Side-chain swaps in a minibinder for Photosystem II extrinsic protein V

The binder covers a surface made mostly of loops, where leucine, isoleucine and aromatic side chains lie among threonines, acidic residues and exposed backbone. This surface belongs to Photosystem II extrinsic protein V from Gracilaria tenuistipitata var. liui.

Target sequence: MELDEATRTVTLEESGKTITLTPEQVKRGKRLFNNSCAQCHNGGITKTNPNIGLDPESLSGATPVRDNIRNLIEYIKDPTSYDGATSIAELHPSIKSAEIFPKMRNLTDEDLFAIAGHILIQPKIAAEKWGGGKIYY

The minibinder has 63 residues and meets the target with its second and third helices.

Starting binder: GPSEEEKKEAREVIEAAKHAPKEEALKILAKYHRFLMKNASPEMVIFFLSEAYQLIEEMARNQ

The predicted pose of the binder on its target:
Amino acid sequence: MELDEATRTVTLEESGKTITLTPEQVKRGKRLFNNSCAQCHNGGITKTNPNIGLDPESLSGATPVRDNIRNLIEYIKDPTSYDGATSIAELHPSIKSAEIFPKMRNLTDEDLFAIAGHILIQPKIAAEKWGGGKIYY
Amino acid sequence: GPSEEEKKEAREVIEAAKHAPKEEALKILAKYHRFLMKNASPEMVIFFLSEAYQLIEEMARNQ
């Protein structure tokens, strides 16, 4: 089932500029997220830190904010602690650490765009279910 | 899931990292993480990372 154009339109950058994923990019993002991210982030939670999921509130509260395509891509390339001060690439799957995380190898910029799109689209479809309603409470 | 012996060992690593300067602590955590990736179940890796991420966030706030 294909999502409509409004659902496929997400925030590209902090300016508020938007971008629309194609249906093929949506399918790619779902597949790649499930392969590379879902072990810890299935349903938008974070199994290793239940207080900071992939829900809109958690994304917007990060430093730098993570609620847009460009910043999500930068996070996946070189992830940091929530306050932005400490690289966690040695402990979190990323492009920088792909040597130790095989599922991050060979991901292109197009793949990262699709993964980021998946993360931003899910709250529009699943609402509070994305992020698990903080299921650890 | 992780055995009690695996949990005990991981917690000892976390304690060692707590008592080290931040840069050394990160190296301690990273080295043990690499060991677990090669030798332990995914559940054990997730258990360790849960403890390690808590420590990292605490260090970030307290530096």

None of these binders has been made or assayed, and all structures and outcomes are computed. Each variant is built on the working design, meaning the best one so far, and is compared with it. Swaps are always in the binder.

1. Q: R34, on helix 2, forms a salt bridge with the target's E90 and rests against its I100, while I56, on helix 3, touches target I88. What does R34K/I56W do? A: The variant is far less likely to bind, by the model, and is set aside. It has no reliable placement on the target, and this pair alone cannot tell us which swap is responsible.

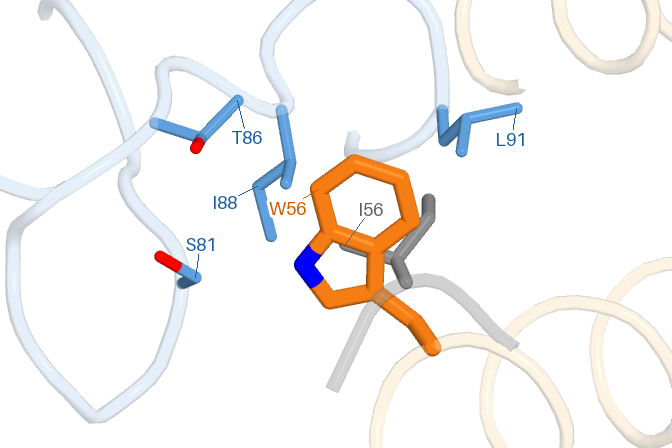
The I56W swap, with the old side chain gray, the new one orange, and target residues S81, T86, I88 and L91 blue. The close-ups each come from a single predicted structure, whose polar contacts are dashed; the description keeps to bonds found in a majority of the models.

2. Q: The small S50 on helix 3 sits against target T48. How does S50D fare? A: It is computed to be strongly unfavorable, with no trustworthy bound arrangement. Aspartate is larger and charged, so it may have to shed water in a tight space without finding a compensating partner.

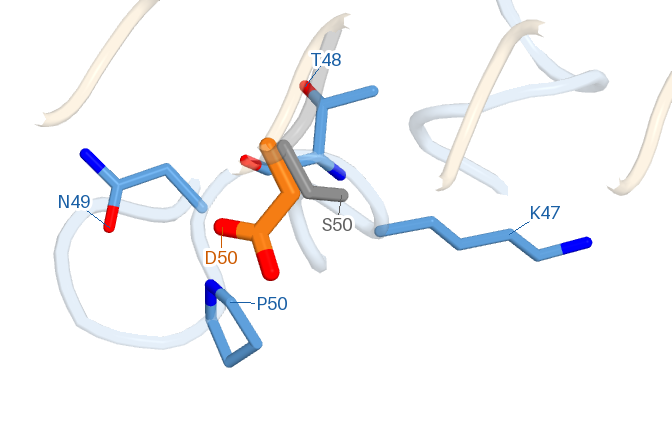
S50D beside target residues K47, T48, N49 and P50.

3. Q: A30 on helix 2 touches target E90. What follows from A30L? A: Predicted binding is much weaker, and the model cannot settle on a complex. A methyl group may be all that fits where the helix passes this glutamate.

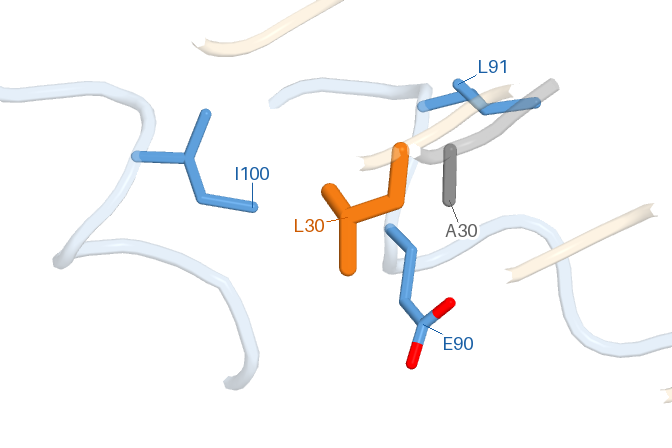
A30L with the target's E90, L91 and I100.

4. Q: E57 on helix 3 makes a hydrogen bond to the backbone of target Y82. What happens with E57L? A: By the model, binding becomes far less likely, and no clear binding mode emerges. A leucine side chain cannot form hydrogen bonds, so the swap plausibly removes a polar anchor for this end of the helix.

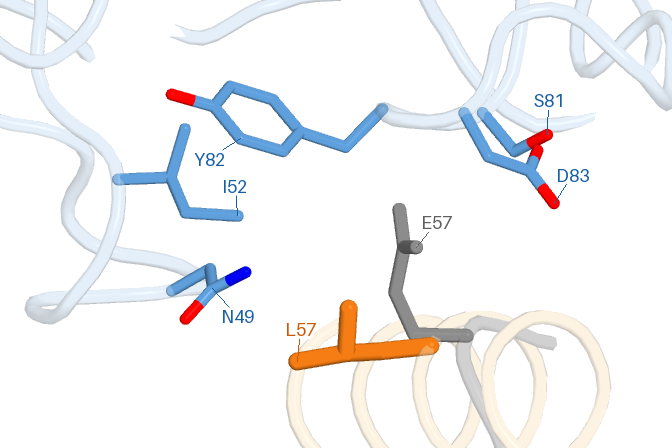
E57L near target residues N49, I52, S81, Y82 and D83.

5. Q: H33 on helix 2 hydrogen-bonds to the target backbone at E90 and lies against the target's L91 and F101. How does H33L compare? A: The variant is predicted to bind much more weakly, and its position is uncertain. Leucine matches the greasy neighbors, but histidine's flat ring and hydrogen bond probably count for more.

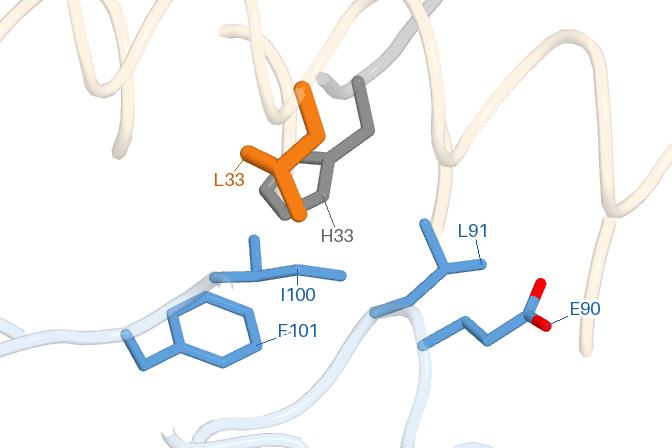
H33L among target residues E90, L91, I100 and F101.

6. Q: What does I56W do alone, replacing the helix 3 isoleucine that touches target I88? A: It is computed to be unfavorable. W56 meets target T86 instead of I88, binder L26 moves from target T86 to L91, and binder E57 trades its hydrogen bond to target Y82 for one to N49. The large ring seems to displace its neighbors. Since variant 1 fares worse still, R34K probably carries a cost of its own.

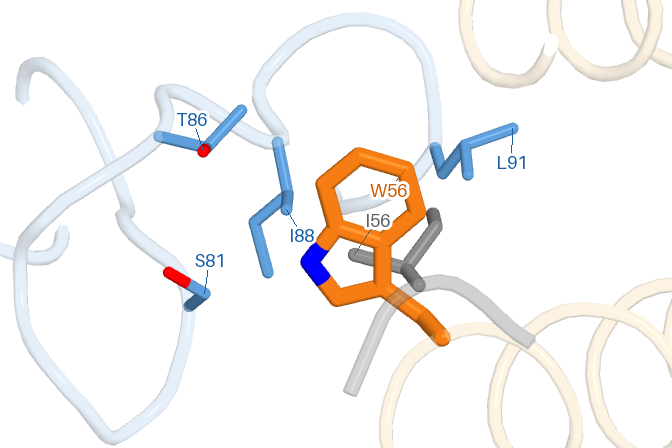
I56W with the target's S81, T86, I88 and L91.

7. Q: L49 on helix 3 contacts both T48 and L91 of the target. What is the effect of L49F? A: The model rates it much less likely to bind and finds no dependable pose. The rigid ring may be too big for a space that leucine already fills.

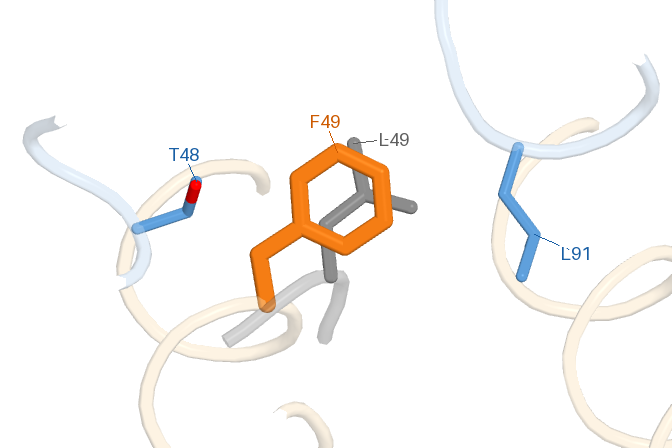
L49F next to target residues T48 and L91.

8. Q: Y53 on helix 3 also lies against target T48 and L91, and it hydrogen-bonds to the L91 backbone. What comes of Y53F? A: This variant is predicted to bind far more tightly and becomes the working design. F53 gives up the hydrogen bond but keeps both neighbors and adds target I88 and H92, while binder E57 gains packing against target Y82. Without a hydroxyl to accommodate, the ring can probably seat more fully in a largely nonpolar hollow.

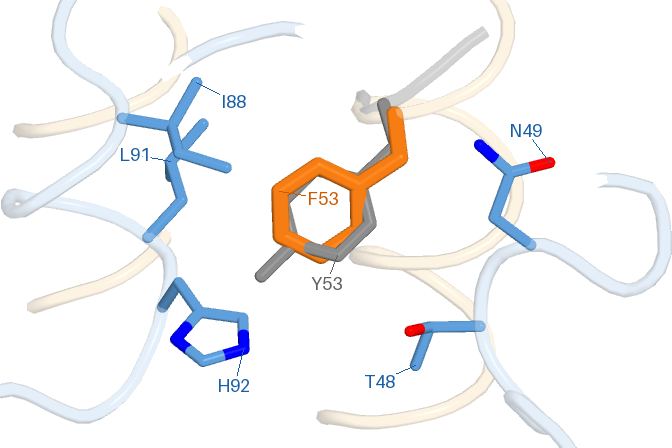
Y53F among target residues T48, N49, I88, L91 and H92.

9. Q: E57 now lies against the target's I52, S81 and Y82 and retains its backbone hydrogen bond to Y82. How does E57P fare? A: Predicted binding is weaker, so glutamate stays. P57 makes no consistent contact with the target. Proline lacks glutamate's reach and polar tip, and it may also distort helix 3.

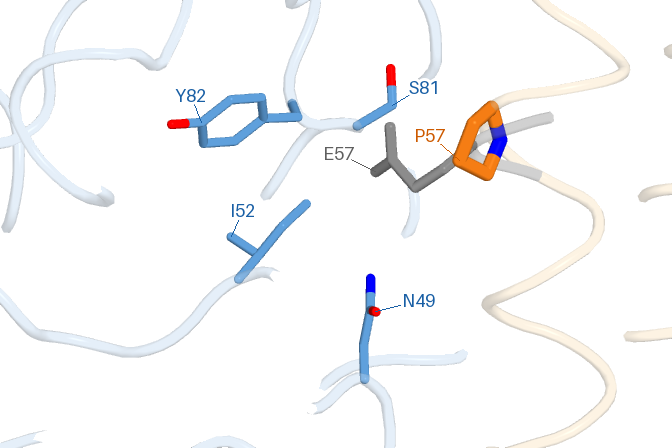
E57P beside the target's N49, I52, S81 and Y82.

10. Q: F53 touches target T48, I88, L91 and H92, and E57 reaches target I52, S81 and Y82. What does F53E/E57L do? A: The pair is computed to be highly unfavorable, leaving no credible complex. A charge at the ring's site is probably costly, but E57L is already damaging in variant 4, so the loss cannot be assigned to F53E alone.

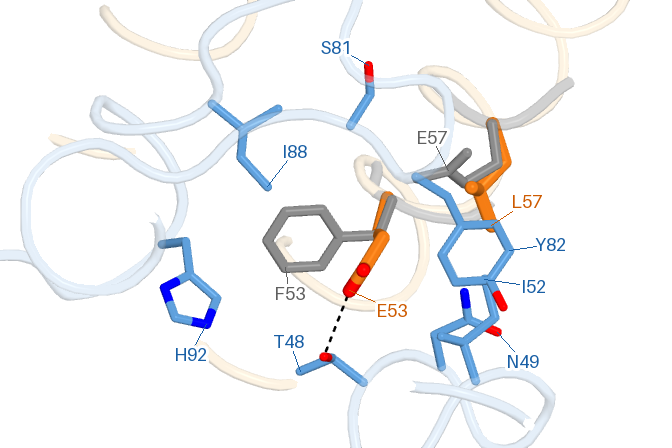
F53E/E57L with target residues including T48, I52, Y82, I88 and H92.

11. Q: L26 on helix 2 rests on target T86, and F53 sits among target T48, I88, L91 and H92. What about L26I/F53Y? A: Binding is predicted to be much weaker. I26 still touches T86, although binder K22 stops packing there. Y53 recovers its backbone hydrogen bond and loses I88 and H92. Reversing variant 8 could explain the drop, leaving the share of L26I unclear.

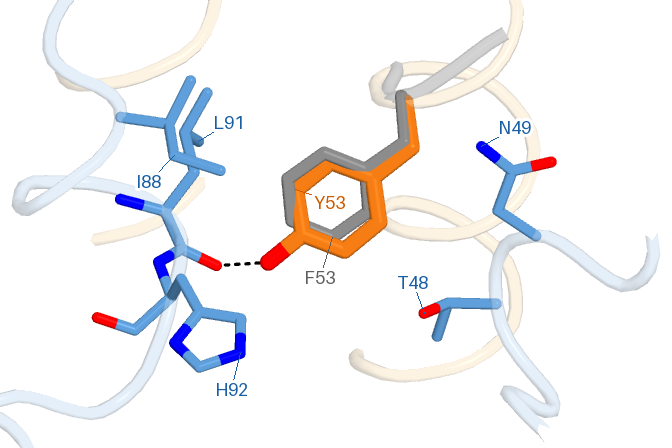
F53Y near target residues T48, N49, I88, L91 and H92.

12. Q: I56 still contacts target I88. How does I56F compare? A: It is far less likely to bind, by the model. F56 and binder L26 both shift onto target L91, and binder E57 gains a hydrogen bond to target N49. Target T86 loses its contacts with binder L26 and K22, including the lysine's hydrogen bond. As with tryptophan, an aromatic ring here appears to disturb the surrounding fit.

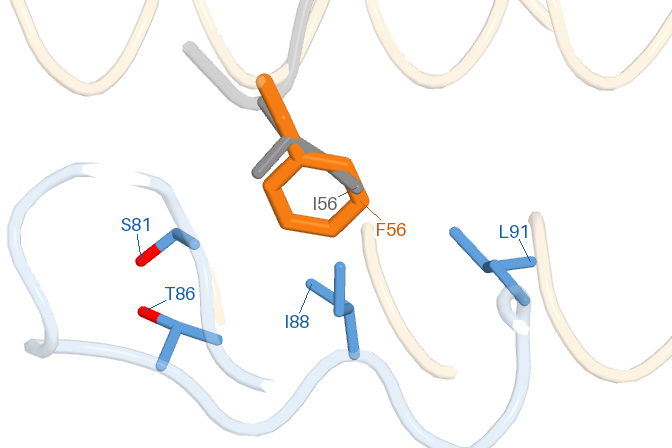
I56F beside target residues S81, T86, I88 and L91.

13. Q: F53L puts a branched aliphatic side chain where the ring meets target T48, I88, L91 and H92. What is the result? A: The swap is computed to be very unfavorable, and the binder cannot be placed with confidence. Being nonpolar is apparently not enough here, perhaps because only a broad ring spans these neighbors.

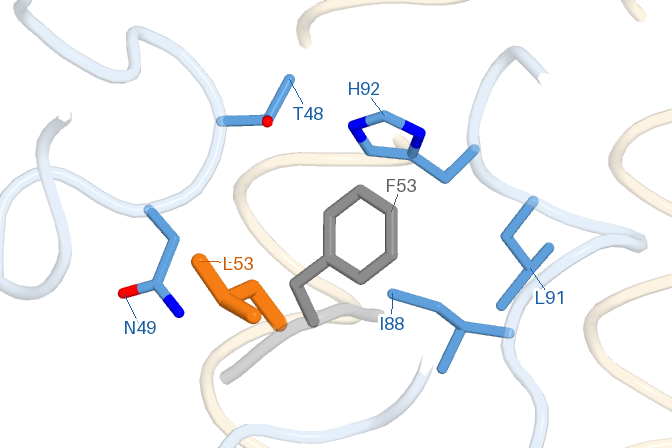
F53L laid onto the working design's pose, with target T48, I88, L91 and H92.

14. Q: H33 links the target's E90 backbone with its L91 and F101. What happens with H33W? A: The variant is predicted to bind far more weakly and has no well-defined pose. Tryptophan keeps a ring and a hydrogen-bond donor, but it is probably too large to present them as histidine does.

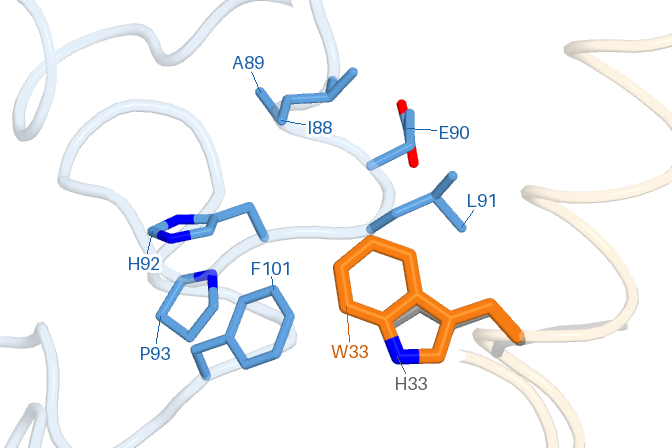
H33W laid onto the working design's pose, with target I88 through P93 and F101.

15. Q: M37 on helix 2 touches target F101, as does H33, which also engages target E90 and L91. How does H33L/M37A fare? A: The model makes binding much less likely and offers no reliable structure. Given variant 5, H33L could account for this by itself. Alanine may lose packing too, but its effect is not isolated.

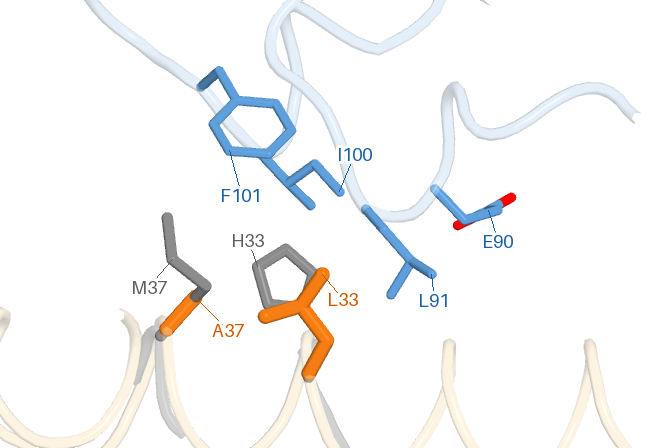
H33L/M37A laid onto the working design's pose, with target E90, L91, I100 and F101.

16. Q: L49 contacts target T48 and L91, now with phenylalanine one helical turn away at position 53. What does L49F do in this setting? A: It is again computed to be strongly unfavorable, with no settled placement. The same result beside either Y53 or F53 suggests that the limit on size or shape belongs to the site itself.

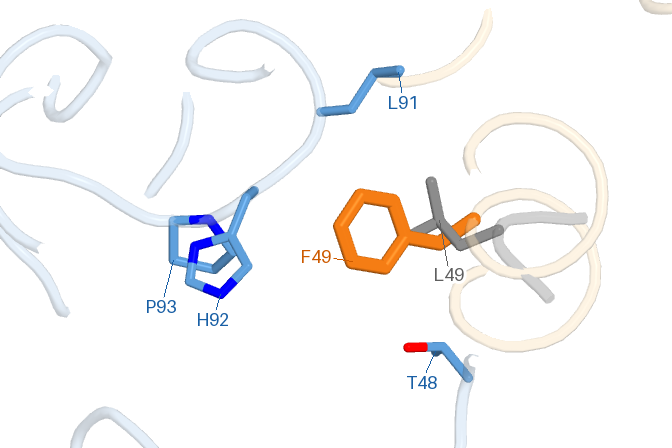
L49F with the target's T48, L91, H92 and P93.

17. Q: P42 on helix 3 only grazes target Q39, while F53 lies against target T48, I88, L91 and H92. What follows from P42N/F53Y? A: The variant is predicted to bind more weakly and is not kept. N42 remains marginal to the interface, and Y53 again exchanges I88 and H92 for a backbone hydrogen bond, the likely source of the loss. The contacts do not explain why the difference is smaller than in variant 8.

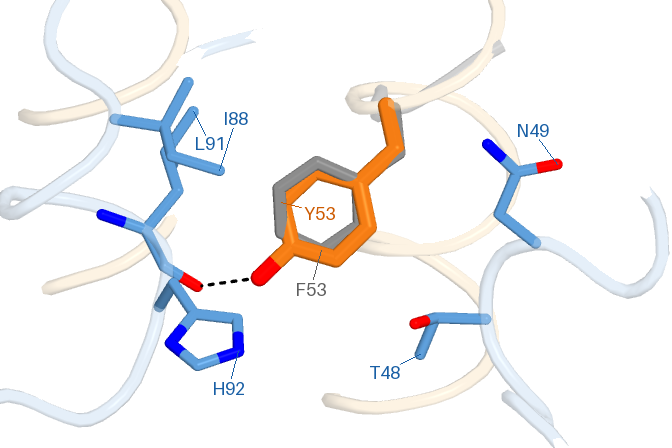
F53Y among the target's T48, N49, I88, L91 and H92.

18. Q: R34 pairs its charge with target E90 and leans on target I100. What is the effect of R34H? A: Binding is less likely, by the model. H34 keeps the I100 contact, but the salt bridge becomes a hydrogen bond. A mostly neutral histidine is probably a poorer partner for glutamate, and variant 1 hints that arginine's reach or shape matters as well as its charge.

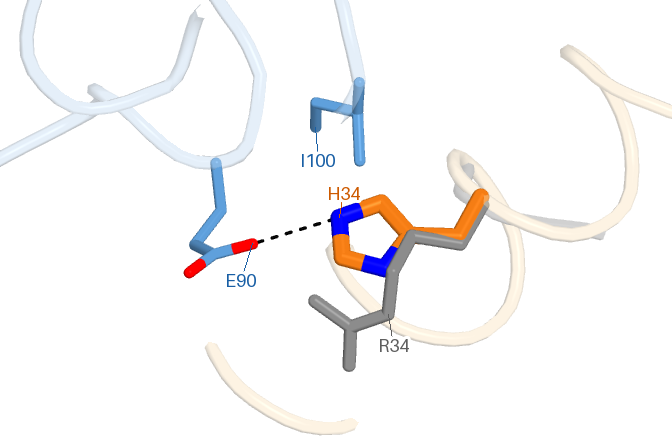
R34H next to target residues E90 and I100.

19. Q: On helix 2, L29 touches target L91 and M37 touches target F101. What does L29M/M37L do? A: The pair is computed to be favorable and joins the working design. M29 only brushes L91, while L37 rests on target I100 instead of F101. Leucine may fit this nonpolar patch with less loss of flexibility than methionine, but the contacts show no obvious gain, and neither swap can be credited alone.

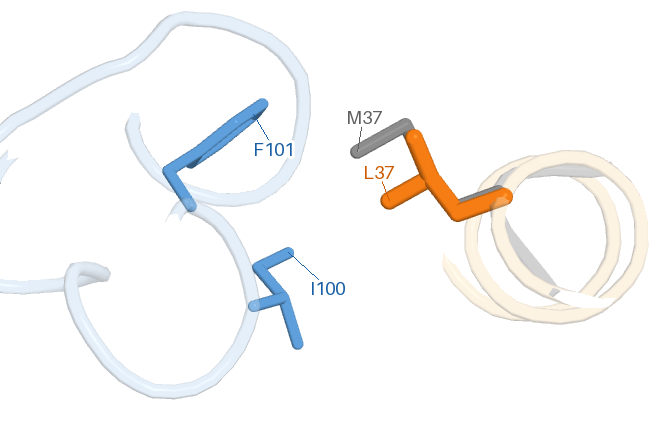
M37L beside target residues I100 and F101.

The best design overall is variant 19, which carries L29M/M37L/Y53F. It is predicted to bind far more tightly than the start, and its interface is modelled with confidence.

Final binder: GPSEEEKKEAREVIEAAKHAPKEEALKIMAKYHRFLLKNASPEMVIFFLSEAFQLIEEMARNQ

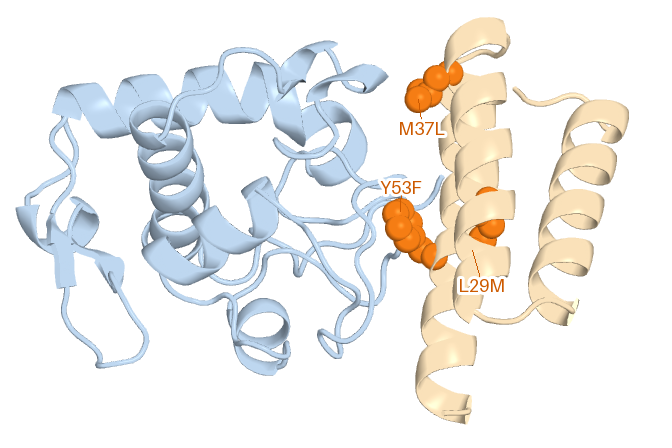
The whole final complex, with the target pale blue, the binder pale orange, and side chains that differ from the start as orange spheres.

The predictions favor a closely fitted nonpolar center around the target's T48, I88, L91 and H92. On binder helix 3, this means phenylalanine at 53 in preference to tyrosine or leucine, with leucine at 49 and a small serine at 50. Binder I46 extends the packing to target C40 and T48. Isoleucine at 56 and glutamate at 57 outdo their tested replacements, although in the final complex I56 is not among the main contacts and E57 only rests against target I52.

On helix 2, the predictions favor surrounding target E90 with a small alanine at 30, a histidine at 33 that bonds to its backbone, and an arginine at 34 that pairs with its charge. Leucine at 37, favored together with methionine at 29, covers target I100, while binder K22 and L26 hold target T86.

The swaps to avoid, by the model, add bulk at binder position 30, put aromatic rings at 49 or 56, bring negative charge to 50 and probably 53, or disrupt the polar contacts of 33, 34 and 57. A hydrogen bond has to be weighed against the packing around it: at position 53, the predictions prefer the ring that gives one up and touches more of the target.